# Nanobody substitutions against a Providencia helix-turn-helix protein

The target is a DNA-binding helix-turn-helix protein from Providencia.

Target sequence: MNNNHTISEIIGHKIKFIRERKKLPLQEVADAVGIDEMQQIRYEKGQSRIPIDKLKQYADYFGINMVTFFIFTEVEKKKIREHVKKTEKFIS

Starting nanobody, numbered sequentially rather than by an antibody scheme: EVQLVESGGGLVQTGDSLRLSCAASGSIIGKYSMAWFRQAPGKQRELVARVDPEGETFYADFAKVRFTISRDTAKQTVYLQMSSLRPEDTAVYYCAVYLGKGRYWGQGTQVTVSS

In silico complex, binder last:
């Protein structure tokens, strides 16, 4: 249903990856950014847009620089490029 | 079986300091993240501070300057030192632990800060 959230999807997957690597409970991370468990799941799945202020809160909690969320792999860059290309085609 | 018992709340004046304690049953402090939350009248319960198993701390923005979370793993106690208290800090303060897939609460201790 929500298929136009390519960047949110990529960033949400990064949030999930970091949380799982640090072995943090889902509820603990949700509490740190002031949201409920269901909203945390939606962010991690890319089903909701993630506000910039929330990204700052995640970065603070994880002890990382917020710019880390925007360091994309080549696979991720390819996905972003294809999404932009699709969007331009539908608008034009 | 986990029991968390908060103590140290009370009525204080603006500008005062207060130290809350949370005694935990079992050997959970040092194994699991422990946190303090608060709930003001008519508001949702909100995170104040958290200490992880390695002793690393995290604070909500409103708490970063005025509050300090600490622990004593030998005594199985977590503390919240609060300073420069303001009327908006009036709330029930809860100790919490993150166990597996759950978050478990103590009974809470009332802190009331008068003008």
């Amino acid at each position: 249903m929500n298929n136009n959230h390519t960047i949110s999807e990529i960033i949400g997957h990064k949030i999930k990856f970091i949380r799982e690597r640090k072995k943090l409970p889902l509820q603990e991370v949700a509490d740190a950014v002031g949201i409920d468990e269901m909203q945390q799941i939606r962010y991690e799945k890319g089903q909701s847009r993630i506000p910039i202020d929330k990204l700052k809160q995640y970065a603070d909690y994880f002890g990382i620089n917020m710019v880390t969320f925007f360091i994309f792999t080549e696979v991720e860059k390819k996905k972003i490029r294809e999404h932009v290309k699709k969007t331009e085609k539908f608008i034009s | 079986e986990v029991q968390l018992v908060e103590s140290g709340g009370g009525l204080v004046q603006t500008g005062d300091s207060l130290r809350l304690s949370c005694a935990a049953s079992g050997s959970i402090i040092g194994k699991y993240s422990m946190a303090w939350f608060r709930q003001a009248p008519g508001k949702q319960r909100e995170l104040v501070a958290r200490v992880d198993p390695e002793g690393e701390t995290f604070y909500a923005d409103f708490a970063k300057v005025r509050f300090t979370i600490s622990r004593d793993t030998a005594k199985q106690t977590v503390y919240l030192q609060m300073s420069s208290l303001r009327p908006e800090d009036t709330a029930v303060y809860y100790c919490a632990v993150y166990l597996g897939k759950g978050r478990y609460w103590g009974q809470g201790t009332q802190v009331t800060v008068s003008s």

All structures and effects described here are computed predictions, not experimental measurements.

## Y98F

Problem: What does Y98F, in the binder's CDR3, do to the complex?

Solution: It is predicted to destabilize it. Tyr98 lies against the target's Gln27, Glu28 and Asp31 and hydrogen-bonds to Asp31. Phenylalanine keeps the ring but lacks the hydroxyl, and the candidate has no reliable pose, suggesting that this bond matters. The starting design stays.

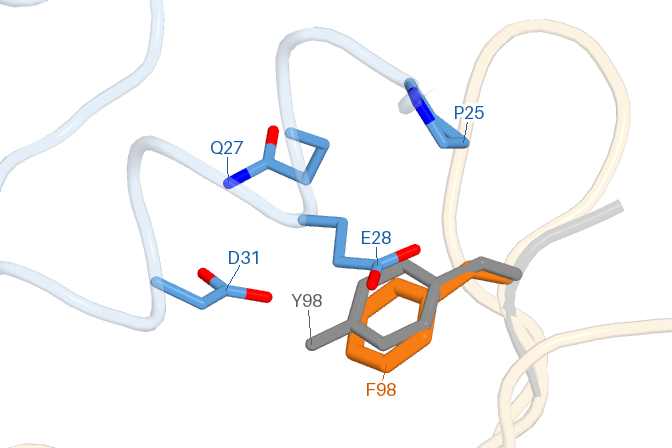
Y98F overlaid on the earlier pose near target Pro25, Gln27, Glu28 and Asp31, with the old side chain gray, the new one orange and target residues blue. Throughout, dashed lines are the polar contacts of just the one model drawn; a bond that most other predictions lack is treated as absent in the text.

## S33T+L99E

Problem: How does S33T in CDR1 fare alongside L99E in CDR3?

Solution: The pair is predicted to destabilize the complex and is dropped. Ser33 hydrogen-bonds to the target's Glu28, while Leu99 has no consistent contact. The candidate cannot be placed with confidence, and neither substitution can be blamed individually.

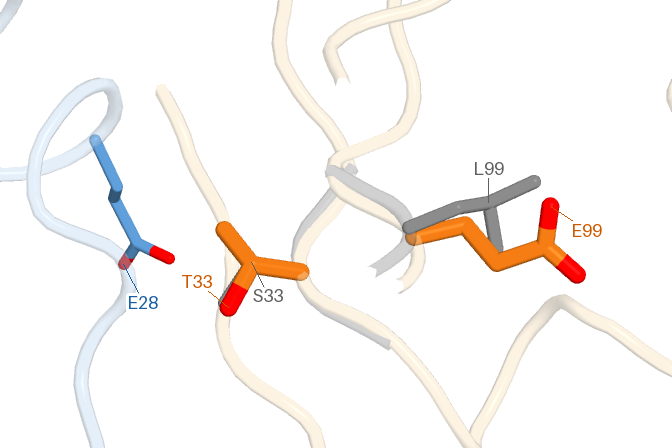
S33T+L99E overlaid on the earlier pose, with target Glu28.

## L99E

Problem: What happens with L99E alone?

Solution: This substitution is predicted to stabilize the complex, giving a new best design so far. Neither leucine nor glutamate touches the target steadily, but the binder's framework Leu47 gains contact with target Tyr61. Any benefit is probably indirect, perhaps through the shape of CDR3.

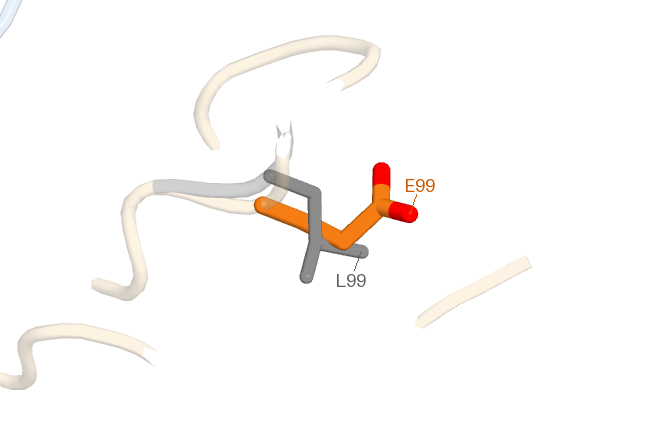
L99E, with no target residue close enough to draw.

## R50L+R103F

Problem: What follows from R50L in CDR2 together with R103F in CDR3?

Solution: Strong destabilization is predicted, and both arginines stay. Arg50 forms a salt bridge with target Glu28, and both rests against and hydrogen-bonds to target Tyr61. Arg103 touches target Gln27 and Asp31, forming a salt bridge with the latter. Hydrophobic replacements cannot supply these polar bonds, which may explain why no dependable pose emerges, though their separate effects are unknown.

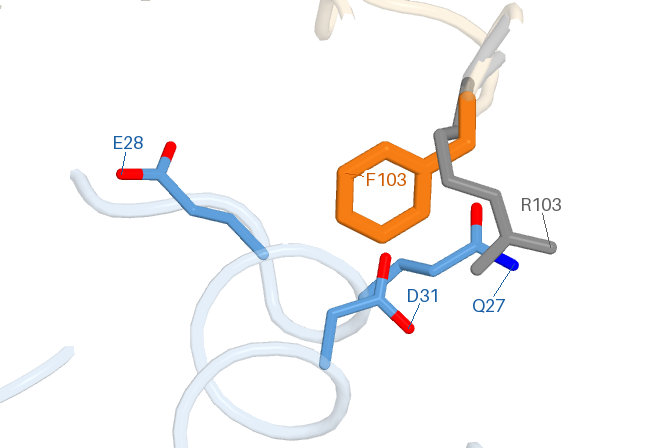
R103F overlaid on the earlier pose, with target Gln27, Glu28 and Asp31.

## D52S+G102K

Problem: How does the complex respond to D52S in CDR2 plus G102K in CDR3?

Solution: The pair is predicted to stabilize it and is carried forward with L99E. Neither position contacts the target consistently, before or after. Removing an acid and adding a base might suit a site bearing Glu28, Asp31 and Asp60, but the contacts offer no explanation.

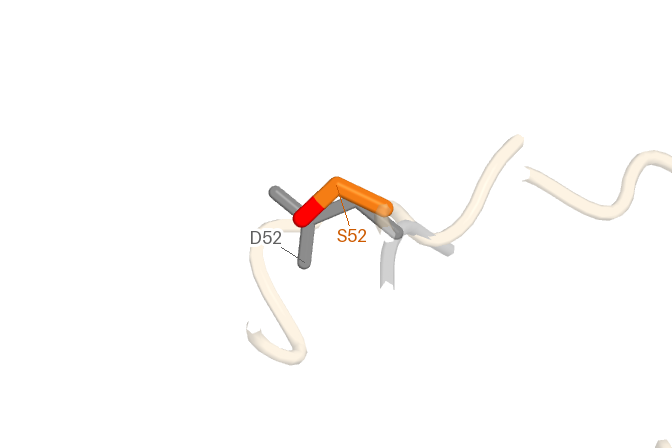
D52S, with no target residue near enough to show.

## S33T+M34V

Problem: What is the effect of S33T+M34V, both in CDR1?

Solution: The candidate is predicted to stabilize the complex and becomes the best design so far. Thr33 keeps serine's hydrogen bond to target Glu28 and also packs against that residue, plausibly through its extra methyl group. Position 34 has no steady contact as methionine or valine, and the binder's Arg50 loses its salt bridge to Glu28.

Thr33 cannot take sole credit. With Glu99 it fared poorly earlier, so its value seems to depend on the surrounding sequence.

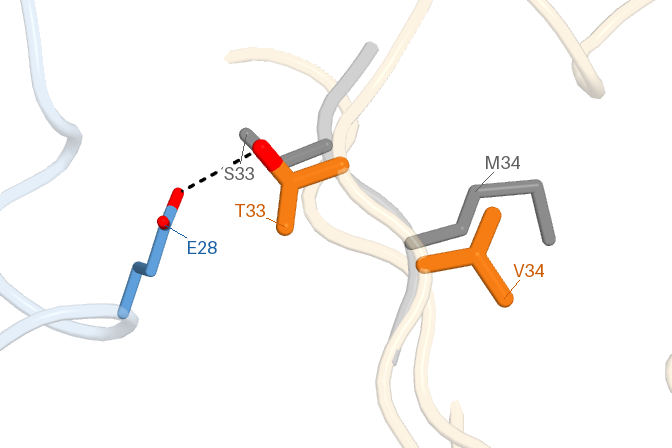
S33T+M34V, with target Glu28.

## R50M

Problem: Can methionine stand in for the binder's Arg50?

Solution: R50M is predicted to destabilize the complex sharply and is discarded. Even without its salt bridge, Arg50 hydrogen-bonds to target Tyr61 and lies against it. Methionine is long and flexible but lacks the charged, hydrogen-donating tip. The absence of a reliable pose suggests that length alone is insufficient.

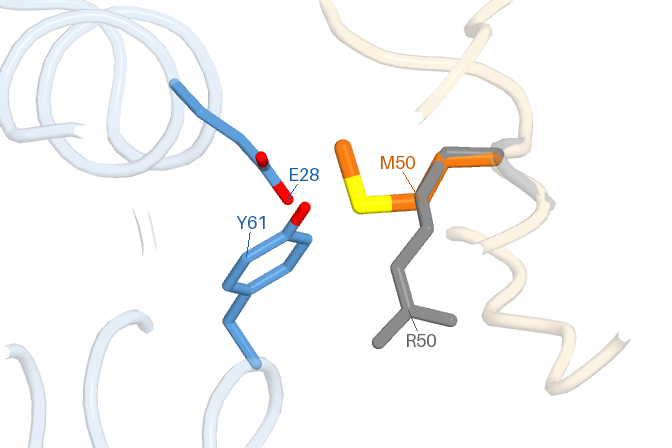
R50M overlaid on the earlier pose, with target Glu28 and Tyr61.

## Y98H+G100Y

Problem: What do Y98H and G100Y do together in CDR3?

Solution: They are predicted to destabilize the complex greatly, and neither is kept. Histidine is shorter than tyrosine and may not reach target Asp31 in the same way. Gly100 only grazes target Pro25, and a bulky ring there could crowd the loop. With no trustworthy pose, either or both could be responsible.

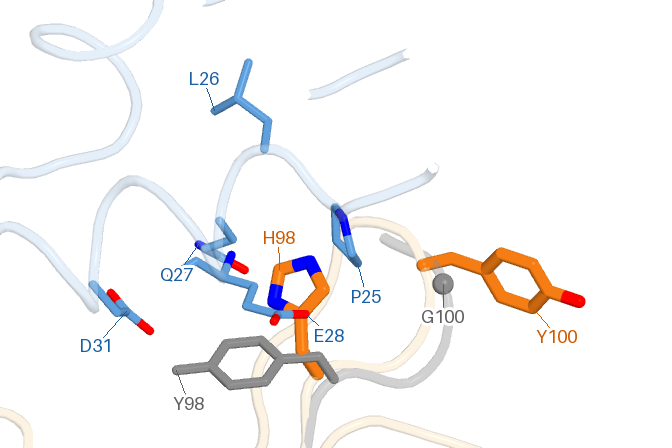
Y98H+G100Y overlaid on the earlier pose, with target Pro25, Leu26, Gln27, Glu28 and Asp31.

## Y98D

Problem: How does an acid fare at binder position 98?

Solution: For Y98D, the prediction is a large destabilization, so Tyr98 stays. Aspartate removes the ring that covers target Gln27, Glu28 and Asp31, and would put negative charge beside two acids. Lost packing and repulsion are plausible reasons why the binder finds no convincing placement.

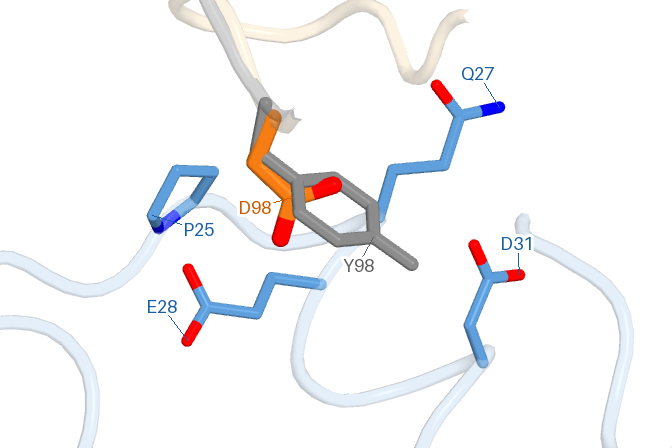
Y98D overlaid on the earlier pose, with target Pro25, Gln27, Glu28 and Asp31.

## Y32D+G100D

Problem: What results from Y32D in CDR1 combined with G100D in CDR3?

Solution: This candidate is predicted to destabilize the complex and is set aside. Binder position 32 still has no steady contact, and Asp100 brushes target Pro25 much as glycine does. The contacts leave the result unexplained, although added negative charge or reduced loop flexibility could contribute.

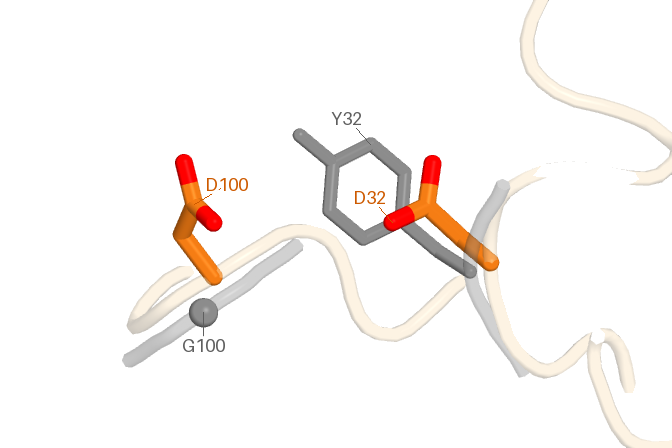
Y32D+G100D, with no target residue within drawing range.

## R50I+F58W

Problem: How do the CDR2 substitutions R50I+F58W affect the complex?

Solution: They are predicted to destabilize it severely and are not adopted. In the best design so far, Arg50 engages target Tyr61, and Phe58 rests on target Asp60 and Tyr61. The candidate sits differently, with Ile50 against target Met38 and Trp58 against target Leu26 and Ile41. These hydrophobic contacts apparently do not make up for the original arrangement, and tryptophan's own effect is not isolated.

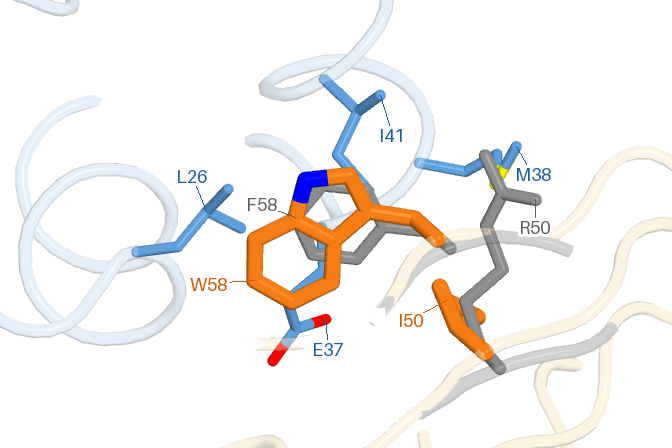
R50I+F58W with the old binder overlaid on the new pose, showing target Leu26, Glu37, Met38 and Ile41.

## F58R

Problem: What does arginine do in place of the binder's Phe58?

Solution: F58R is predicted to destabilize the complex, so phenylalanine remains. Arg58 hydrogen-bonds to the backbone of target Tyr61 but gives up the packing on Asp60 and Tyr61. The ring's surface contact seems to be worth more than the new bond, even with an acid nearby.

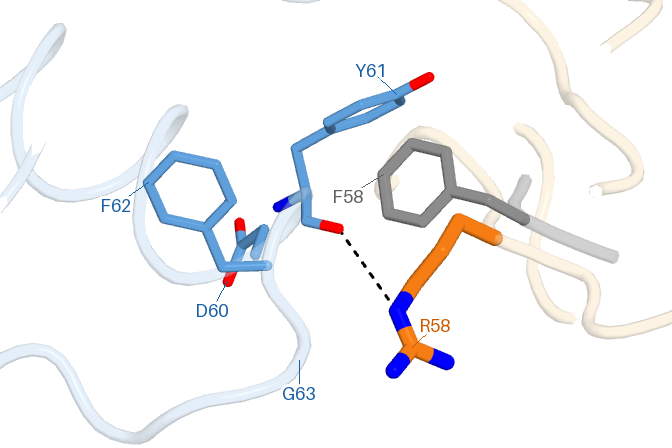
F58R, with target Asp60, Tyr61, Phe62 and Gly63.

## Y98I

Problem: Can a branched aliphatic side chain serve at binder position 98?

Solution: Y98I is predicted to destabilize the complex heavily and is dropped. Isoleucine has neither the flat ring that spans target Gln27, Glu28 and Asp31 nor a group that can hydrogen-bond to Asp31. No reliable pose results, suggesting that hydrophobicity is not enough.

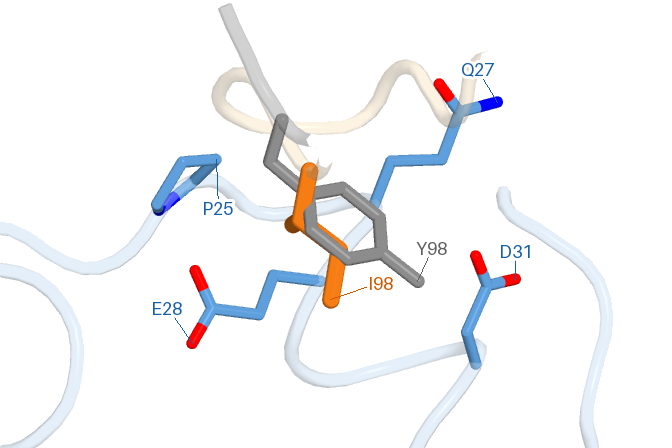
Y98I overlaid on the earlier pose, with target Pro25, Gln27, Glu28 and Asp31.

## Y98R

Problem: How does a positive charge fare at the same position?

Solution: A large destabilization is predicted for Y98R, and tyrosine is retained. Arginine could in principle pair with target Glu28 or Asp31, yet the candidate's placement is uncertain. The site appears to need tyrosine's combination of shape and hydroxyl more than an opposite charge.

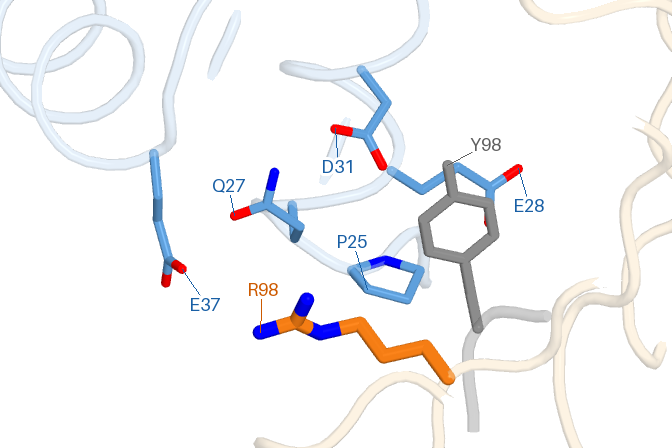
Y98R, with target Pro25, Gln27, Glu28, Asp31 and Glu37.

## R103H

Problem: What does R103H change in CDR3?

Solution: It is predicted to destabilize the complex, so Arg103 stays. Histidine still touches target Gln27, but a hydrogen bond to Asp31 replaces arginine's salt bridge and packing on that residue. A shorter, mostly neutral side chain is probably a poorer partner for the acid.

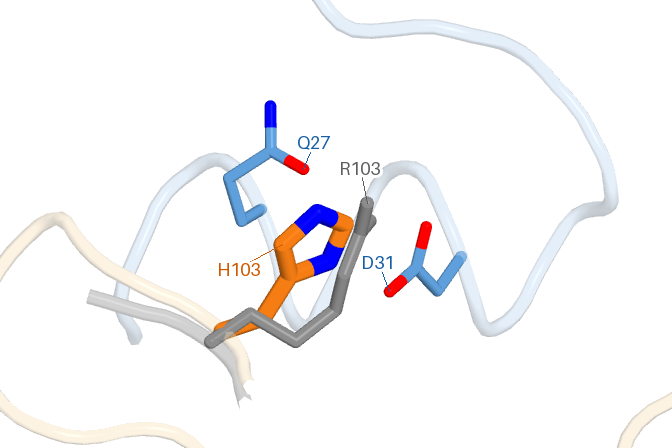
R103H, with target Gln27 and Asp31.

## R50F

Problem: Can an aromatic ring replace the binder's Arg50?

Solution: R50F is predicted to destabilize the complex strongly and is discarded. Phenylalanine might pack against target Tyr61 but cannot reproduce arginine's hydrogen bond to it. The candidate has no dependable pose, and its poor showing matches the other hydrophobic replacements here.

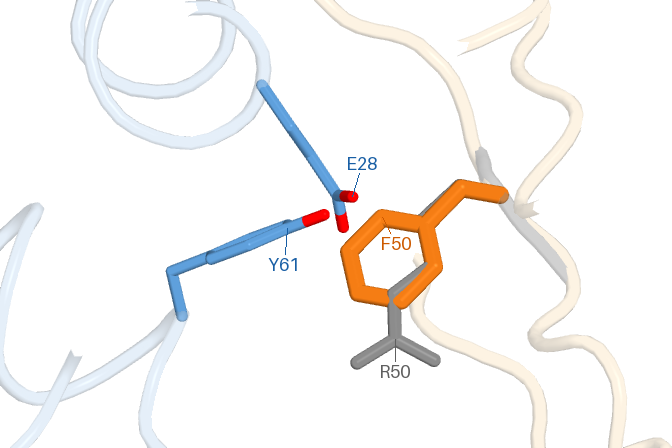
R50F overlaid on the earlier pose, with target Glu28 and Tyr61.

## The resulting design

The best design overall carries S33T+M34V+D52S+L99E+G102K. Together these are predicted to stabilize the complex greatly relative to the start, with moderate confidence in the modelled interface.

Final sequence: EVQLVESGGGLVQTGDSLRLSCAASGSIIGKYTVAWFRQAPGKQRELVARVSPEGETFYADFAKVRFTISRDTAKQTVYLQMSSLRPEDTAVYYCAVYEGKKRYWGQGTQVTVSS

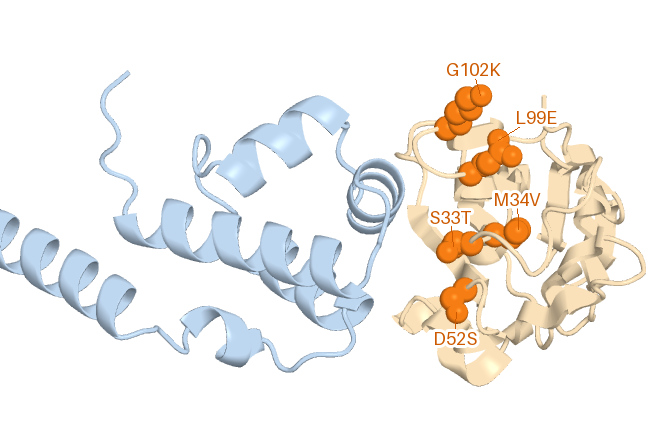
The whole final complex, with the target pale blue, the binder pale orange and side chains that differ from the start as orange spheres.

## What this target wants from a binder

The predictions favor tyrosine at binder position 98, covering the target's helical Gln27, Glu28 and Asp31 and hydrogen-bonding to Asp31. They also favor arginine at 103, for a salt bridge to Asp31. Against target Tyr61, they favor arginine at 50 for hydrogen bonding and packing, and phenylalanine at 58, which also covers Asp60. A small hydroxyl side chain at 33 serves target Glu28, with threonine favored in the company of Val34.

The framework adds contacts that no candidate tests: Phe37 on target Asp31, Leu47 on target Ala32 and Tyr61, and Gln44 hydrogen-bonded to the backbone of target Gly34. The binder's Asp61 sits near the target's Asp60, a possible source of repulsion.

The predictions argue against replacing Tyr98, putting hydrophobic residues at 50, trading Phe58's ring for arginine, swapping Arg103 for histidine, or adding acids at 32 and 100 together. They favor keeping the main contacts and refining the loops around them, where four of the five retained substitutions make no steady contact with the target.